# Side-chain requirements at a helical face of RelE

A leucine flanked by two glutamates marks the binding site on the addiction module toxin RelE from Rhodospirillales. It projects from a helix rich in alanines and charged residues, close to the N-terminal strand. The binder is a 93-residue miniprotein. All structures and binding outcomes described here are computed, and none comes from an experiment.

Target sequence: MQVVATRRYDRQARKLLTAEERARAELEIAAAPEAWPVIPGTGGARKARAGRGGRGKSGGARIIYFAMTARGLLILLYAYAKGKKENLSDAEKKELREIVKAIQAQG

Starting binder sequence: DEVYDYLFSLAAFYVEAAVLAEKGNSKAAKLADAAVNIIAYVIKSNGLDAERIFRILFRRVFKLFYKELSGISEKEIRKKSKKLLDRVKKALQ

A model of the two together, with the target as the first chain:
């Protein structure tokens, strides 16, 4: 599985997660990319839960990603804190759907 | 440096996962494979030299496992680290 990240994801993950937390979360996603459910309305993006703040001292993190398993490709799109955002808005889902469509068109 | 700490964490996870994978743990095998691919991506996207990075990180990863995870022998850590470098170089081709 080839792994790539958007510049937005890279910035968000560096601010949100320690190096170890980021490595653990990304490895778990890449090892089982279909373990997390698809977000309805996004054309196939998924939301993973990631631990942060050590042993649950703070809220968890969410990682939005898109996996094209038939092409062996994993794309990391967003990272944010659980408490800051519970669910994507309809507008955010539409934006994500357009990003996913553009990625698929490149392939 | 932030990139080196990130690469260090990935390499440390690889060594642990590779040991468990050799014992038949299929989840660990997938984690080891993922570590190779993410390390290759990070090296390529940051314009780094794989052999130079591995010389810097290998000693740090080695000392961590030798000191803190005494269930993994020095021989195994060296073997897994060498295999990691070989796999990363192949992934960068």
């Amino acid at each position: 599985m080839q792994v790539v990240a958007t510049r937005r994801y890279d910035r968000q993950a560096r601010k949100l997660l320690t190096a170890e937390e980021r490595a653990r979360a990304e490895l778990e996603i890449a090892a089982a990319p279909e373990a997390w459910p698809v977000i309805p309305g996004t054309g196939g993006a998924r939301k993973a839960r990631a631990g942060r703040g050590g042993r649950g001292k703070s809220g968890g993190a969410r990682i939005i990603y898109f996996a094209m398993t038939a092409r062996g490709l994993l794309i990391l799109l967003y990272a944010y804190a659980k408490g800051k955002k519970e669910n994507l808005s309809d507008a955010e889902k539409k934006e994500l759907r357009e990003i996913v469509k553009a990625i698929q068109a490149q392939g | 440096d932030e990139v080196y700490d990130y690469l260090f964490s990935l390499a440390a996870f690889y060594v642990e996962a590779a040991v468990l994978a050799e014992k038949g743990n299929s989840k660990a095998a997938k984690l080891a494979d993922a570590a190779v691919n993410i390390i290759a991506y990070v090296i390529k996207s940051n314009g780094l030299d794989a052999e130079r990075i591995f010389r810097i990180l290998f000693r740090r990863v080695f000392k961590l496992f030798y000191k803190e995870l005494s269930g993994i022998s020095e021989k195994e850590i060296r073997k897994k680290s060498k295999k990691l470098l070989d796999r990363v170089k192949k992934a960068l081709q």

Initially, the binder's first helix lays Tyr6, Leu10 and Phe13 along the target helix. Its second helix reaches target Leu27 with Leu31, Ala34 and Ile38, and the N-terminal segment with Asn37 and Tyr41. Mutations always refer to the binder, and each candidate is compared with the template, the best design so far.

## The strand edge and the end of the target helix

The first candidate, E2K/D5V/Y41R, is predicted to bind much worse. Binder Arg41 forms salt bridges with target Asp10 and Glu26, but loses the tyrosine's hydrogen bond to the Ala5 backbone and approaches Arg22. Binder Lys2 meets target Arg14, and Val5 rests on target Ala19. Repulsion from the two arginines may outweigh the gains.

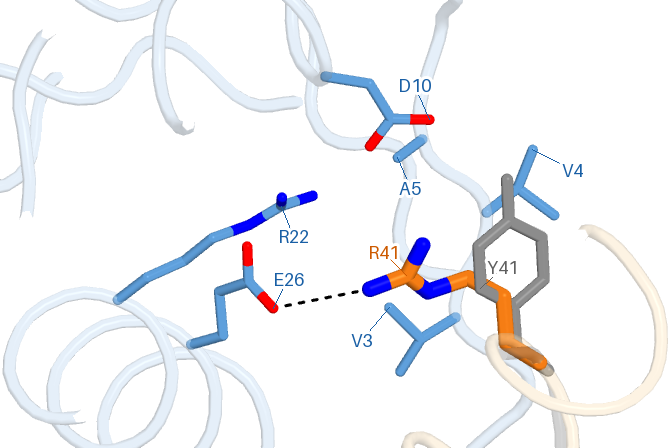
Y41R near target Val3, Val4, Ala5, Asp10, Arg22 and Glu26, with the old side chain gray, the new one orange and target residues blue. These views use one predicted model apiece and draw its polar contacts as dashes; the text follows the consensus of the predictions, so the two can differ.

With S9A/L31K, predicted binding is improved, and both mutations enter the template. Binder Lys31 keeps the leucine's contacts with target Leu27 and Glu28 and adds a salt bridge to Glu28, as does binder Lys27. A hydrocarbon stem with a charged tip plausibly suits this mixed surface. Binder Ala9, like the serine, only grazes the target, while Glu2 now pairs with target Arg14.

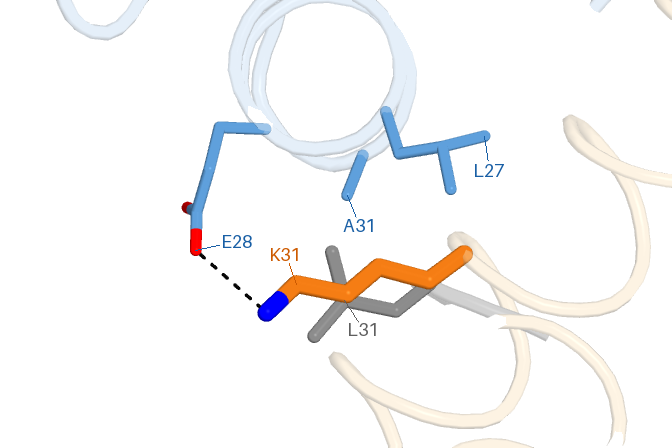
L31K beside target Leu27, Glu28 and Ala31.

K30R/N37D weakens the modelled interaction. Binder Arg30 still touches target Ala31, and Asp37 keeps the hydrogen bond to the Met1 backbone. The cost may lie nearby, where binder Lys27 loses its salt bridge and Lys31 no longer lies against target Leu27 and Glu28.

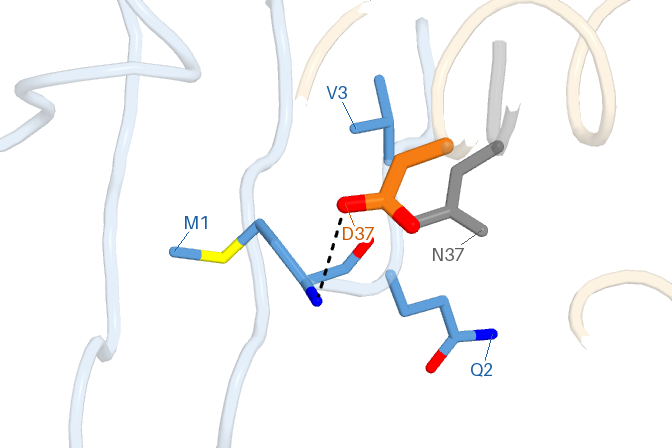
N37D beside target Met1, Gln2 and Val3.

## The middle of the target helix

D5N/L10Y scores far below the template. Binder Tyr10 retains the contacts with target Ala23 and Leu27 and adds a hydrogen bond to Glu26, but binder Tyr6 comes away from Ala23, suggesting crowding. Asn5 remains marginal to target Ala19, though it removes a negative charge.

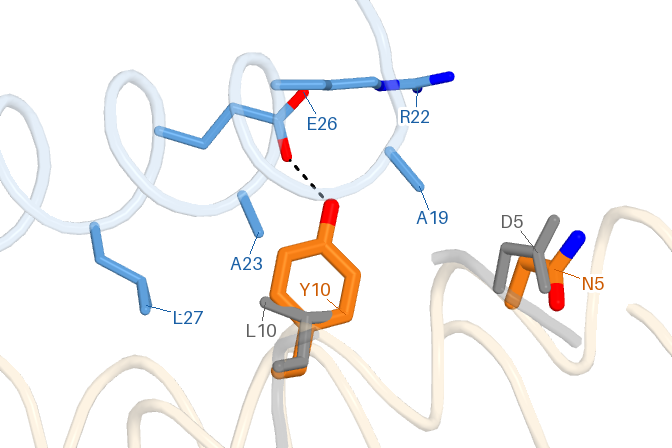
L10Y and D5N facing target Ala19, Arg22, Ala23, Glu26 and Leu27.

Predicted binding is also sharply reduced by Y6K/L10M. Binder Met10 touches the same residues as the leucine. Lys6 replaces the tyrosine's hydrogen bond to target Glu26 with a salt bridge, but loses Ala23 and brings positive charge close to Arg22. A neutral ring probably fits better between these opposite charges.

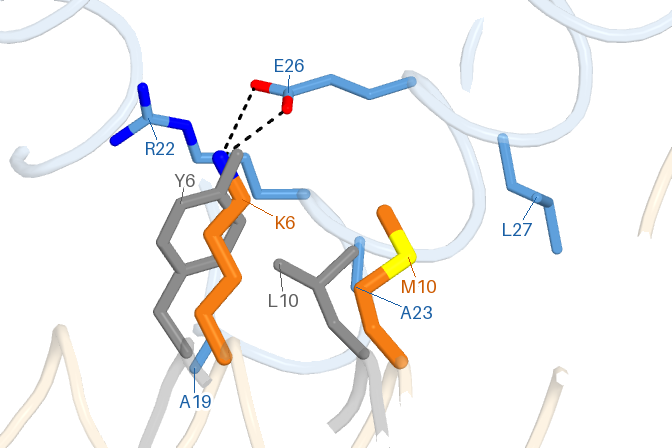
Y6K and L10M facing target Ala19, Arg22, Ala23, Glu26 and Leu27.

D1S/F13L/F54L is predicted to bind better and becomes the template. Binder Leu13 keeps the phenylalanine's contacts with target Ala23, Arg24 and Leu27, giving up Glu20. The smaller side chain may settle more easily here, although Ser1 and Leu54 could contribute without steadily touching the target. Binder Tyr41 meanwhile loses its hydrogen bond to the strand.

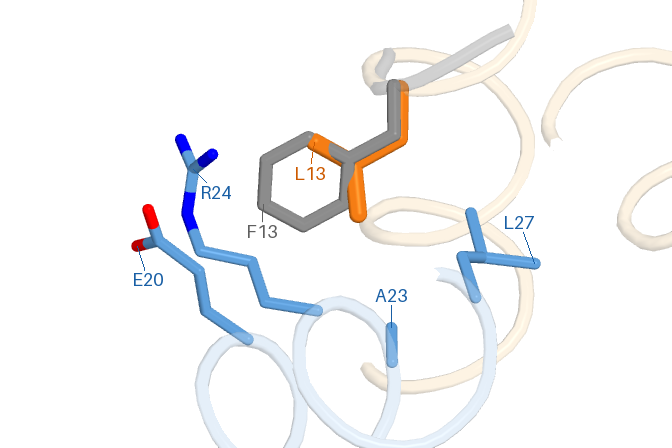
F13L against target Glu20, Ala23, Arg24 and Leu27.

## The junction of helix and strand

A34W/Y41M scores far below the template, and no reliable complex emerges. Binder Ala34 lies just off target Met1, Leu27 and Ala30, where tryptophan may not fit. Met41 replaces a tyrosine that only brushes the strand, but its effect cannot be separated.

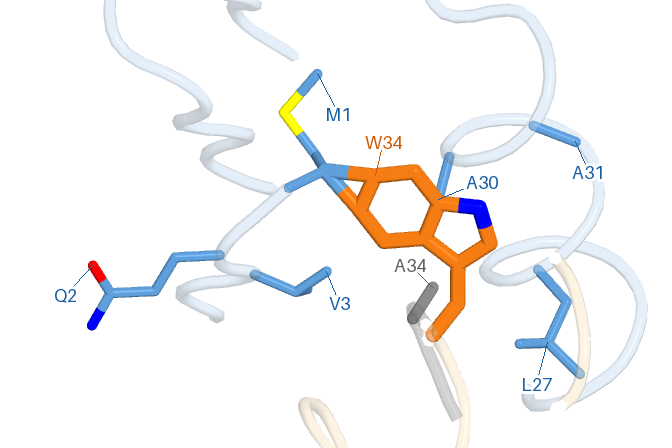
A34W among target Met1, Gln2, Val3, Leu27, Ala30 and Ala31.

For K30M/I38Y, predicted binding is reduced. Binder Met30 preserves the contact with target Ala31, Tyr38 reaches Glu26 as well as Val3, and Tyr41 regains its backbone hydrogen bond. These contacts leave the decline unexplained.

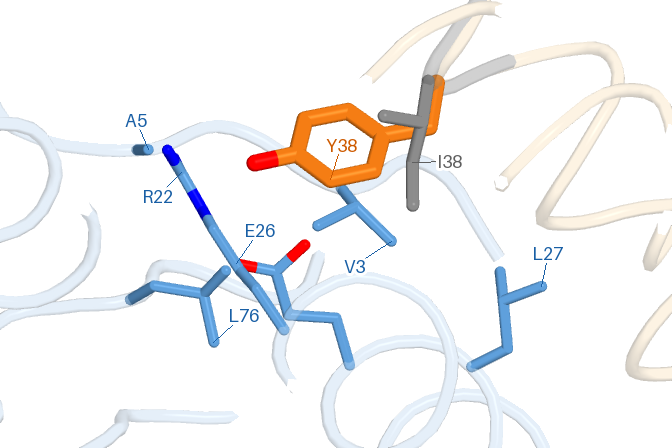
I38Y near target Val3, Ala5, Arg22, Glu26, Leu27 and Leu76.

L10V/N37S leaves predicted binding about the same, so the template stands. Binder Val10 keeps target Ala23 but falls short of Leu27. Ser37 exchanges the asparagine's hydrogen bonds to target Met1 and Gln2 for one to the Val3 backbone, and binder Tyr41 bonds to the strand again. Gains and losses may cancel.

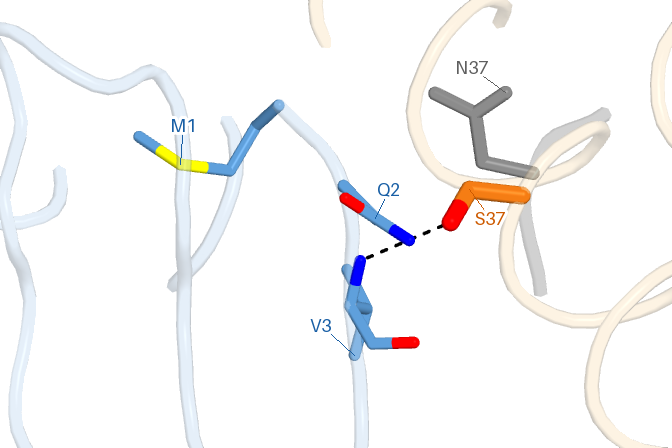
N37S beside target Met1, Gln2 and Val3.

The modelled interaction gets stronger with Y41L/L64K, and both mutations are carried forward. Binder Leu41 only skims target Val3 and Val4, and Lys64, in the third helix, makes no lasting contact. Binder Asp33 gains a hydrogen bond to the target's Met1 backbone, so the benefit may be indirect.

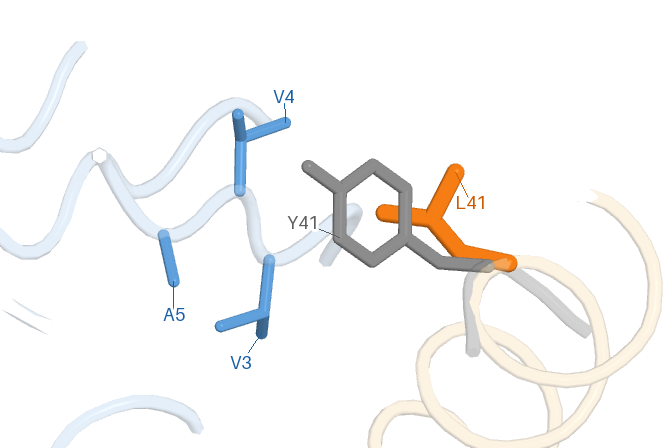
Y41L beside target Val3, Val4 and Ala5.

## Around the two glutamates

Y6V/K31R is predicted to bind far worse, with no dependable placement on the target. Binder Val6 has neither the tyrosine's reach across target Arg22, Ala23 and Glu26 nor its hydroxyl. Since Arg31 retains the positive charge facing target Glu28, the missing ring is the likelier cause.

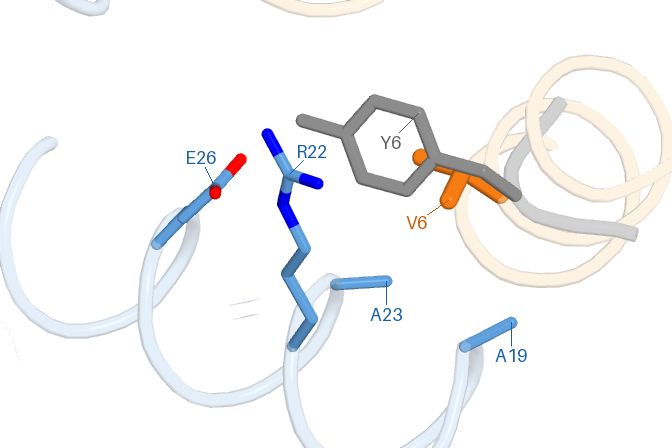
Y6V facing target Ala19, Arg22, Ala23 and Glu26.

K31N/D33S greatly reduces predicted binding. Short, neutral Asn31 hardly reaches target Leu27 and Ala31, and both binder salt bridges to Glu28 disappear. Ser33 also loses the aspartate's hydrogen bond to target Met1, so either mutation could be responsible.

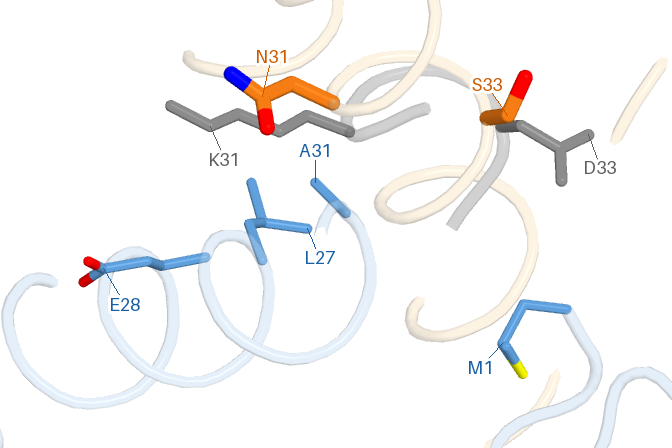
K31N and D33S near target Met1, Leu27, Glu28 and Ala31.

With Y6D/N37L, the candidate falls far below the template and its binding mode is uncertain. Binder Asp6 would put negative charge near target Glu26, where the tyrosine forms a hydrogen bond. Leu37 has no polar group to replace the asparagine's bond to the target's Met1 backbone.

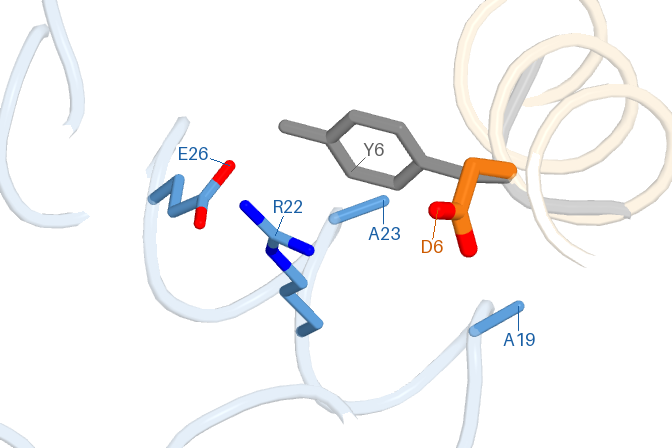
Y6D near target Ala19, Arg22, Ala23 and Glu26, with the variant laid onto the earlier design's pose.

The modelled interaction becomes much weaker with K31E/I38M. Binder Glu31 retains only the contact with target Ala31, and both salt bridges to Glu28 are lost, consistent with repulsion between like charges. Met38 extends from target Val3 to Glu26 and Leu27 without rescuing the candidate.

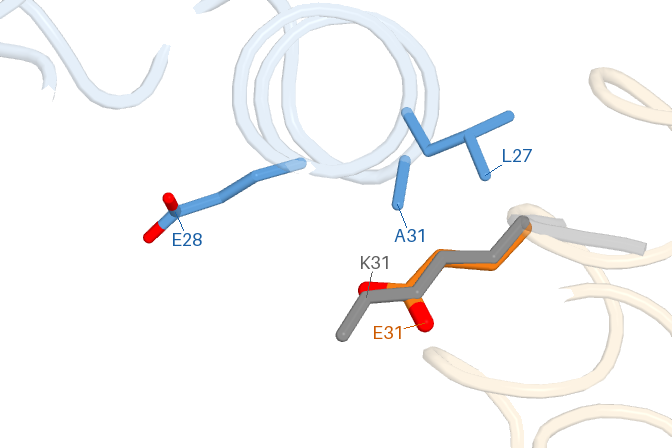
K31E near target Leu27, Glu28 and Ala31.

## The rim of the interface

Predicted binding is essentially unchanged by D5E/K30G, which is not adopted. Binder Glu5 preserves the negative charge and the glancing approach to target Ala19. Gly30 gives up most of the lysine's contact with target Ala31, suggesting that this contact matters little.

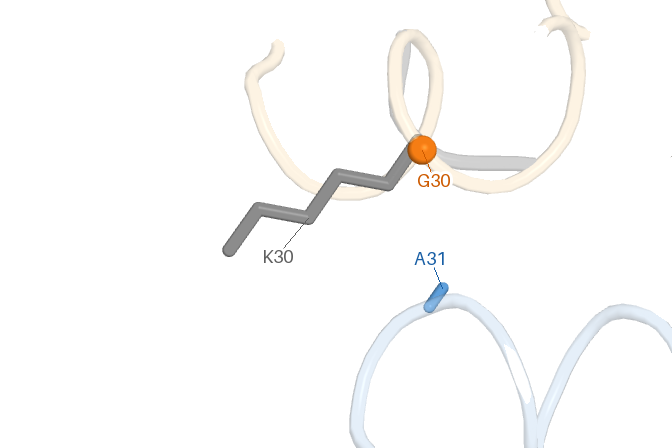
K30G beside target Ala31.

D5L/K64N scores far below the template. Binder Leu5 is as peripheral to target Ala19 as the aspartate, and Asn64, like the lysine, has no steady partner on the target. Binder Asp33 loses its bond to target Met1, but the contacts hardly account for so large a drop.

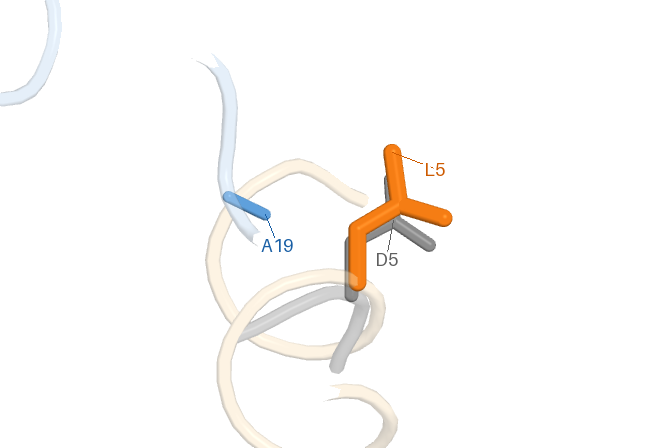
D5L beside target Ala19.

D5N/K31L is likewise predicted to bind much worse. Binder Leu31 covers target Leu27, Glu28 and Ala31 as the lysine does but cannot form its salt bridge, suggesting that the charge matters. Asn5 still only brushes target Ala19, yet it appears in an earlier steep decline and may share responsibility.

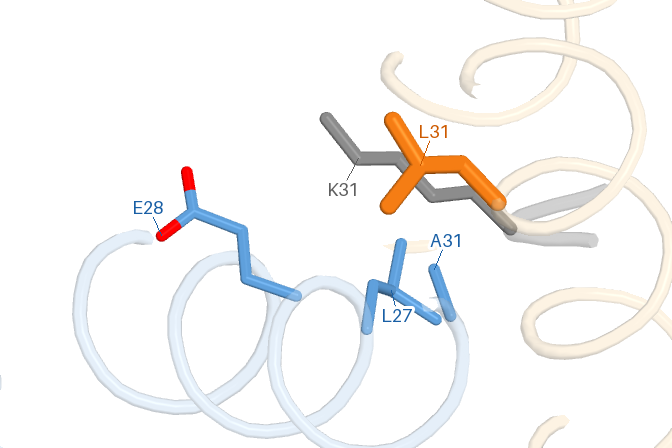
K31L against target Leu27, Glu28 and Ala31.

A9H/A34R brings a large reduction in predicted binding. Binder His9 adds target Ala19 to the alanine's contact with Glu20. Arg34 reaches target Met1, Ala30 and Ala31 and hydrogen-bonds to the Ala30 backbone. However, binder Lys27 and Lys31 lose contacts with target Glu28, as though the added bulk displaces the helix.

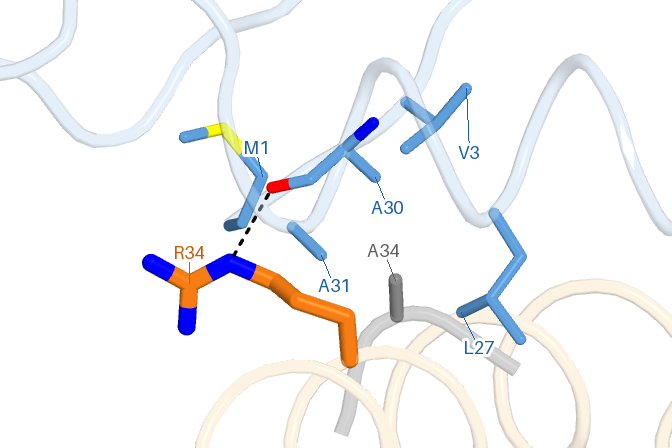
A34R among target Met1, Val3, Leu27, Ala30 and Ala31.

Under E2D/K30E/N37I, the modelled interaction gets far weaker. The shorter binder Asp2 loses the salt bridge to target Arg14, while Glu30 still touches Ala31. Ile37 leans on target Met1, but the hydrogen bonds to that backbone from binder positions 33 and 37 are both gone. These polar losses probably contribute together.

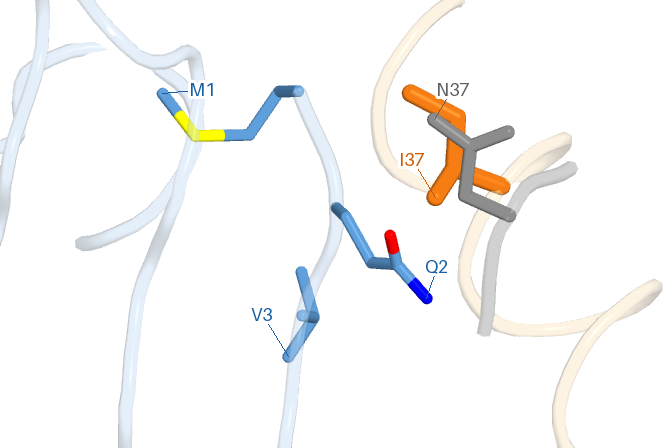
N37I beside target Met1, Gln2 and Val3.

## The resulting interface

The best design carries D1S/S9A/F13L/L31K/Y41L/F54L/L64K. It is predicted to bind far better than the starting design, with a confidently modelled interface.

Final binder sequence: SEVYDYLFALAALYVEAAVLAEKGNSKAAKKADAAVNIIALVIKSNGLDAERILRILFRRVFKKFYKELSGISEKEIRKKSKKLLDRVKKALQ

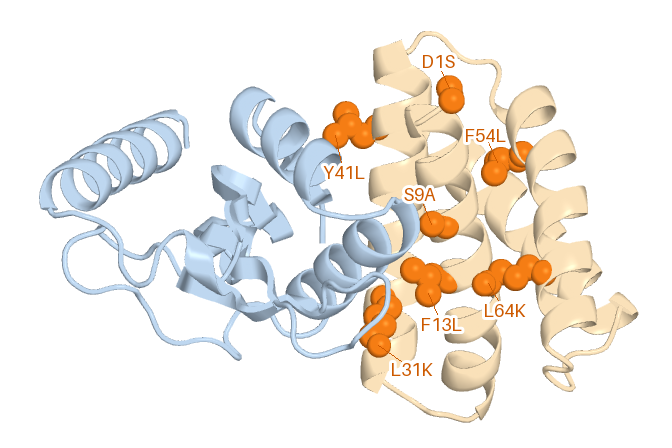
The final complex, with the target pale blue, the binder pale orange and side chains that differ from the start as orange spheres.

Because every candidate combines mutations, preferences at single positions remain inferences. The predictions favor moderately sized hydrophobic side chains over target Ala23 and Leu27, supplied by binder Leu10 and Leu13, with Ile38 against target Val3. They favor tyrosine at binder position 6, spanning target Arg22 and Glu26, and lysines at positions 27 and 31 to pair with target Glu28.

At the edges, the favored binder has Glu2 opposite target Arg14, an acidic residue at position 5, and polar side chains at 33 and 37 that can bond to the target's N-terminal backbone. Leucine serves at position 41, and position 30 tolerates even glycine.

The predictions argue against bulk at binder positions 9 and 34, tyrosine at 10 or 38, positive charge near target Arg22, and neutral or acidic replacements for binder Lys31. Added contacts appear to be of little value when they come at the expense of the pairing with target Glu28.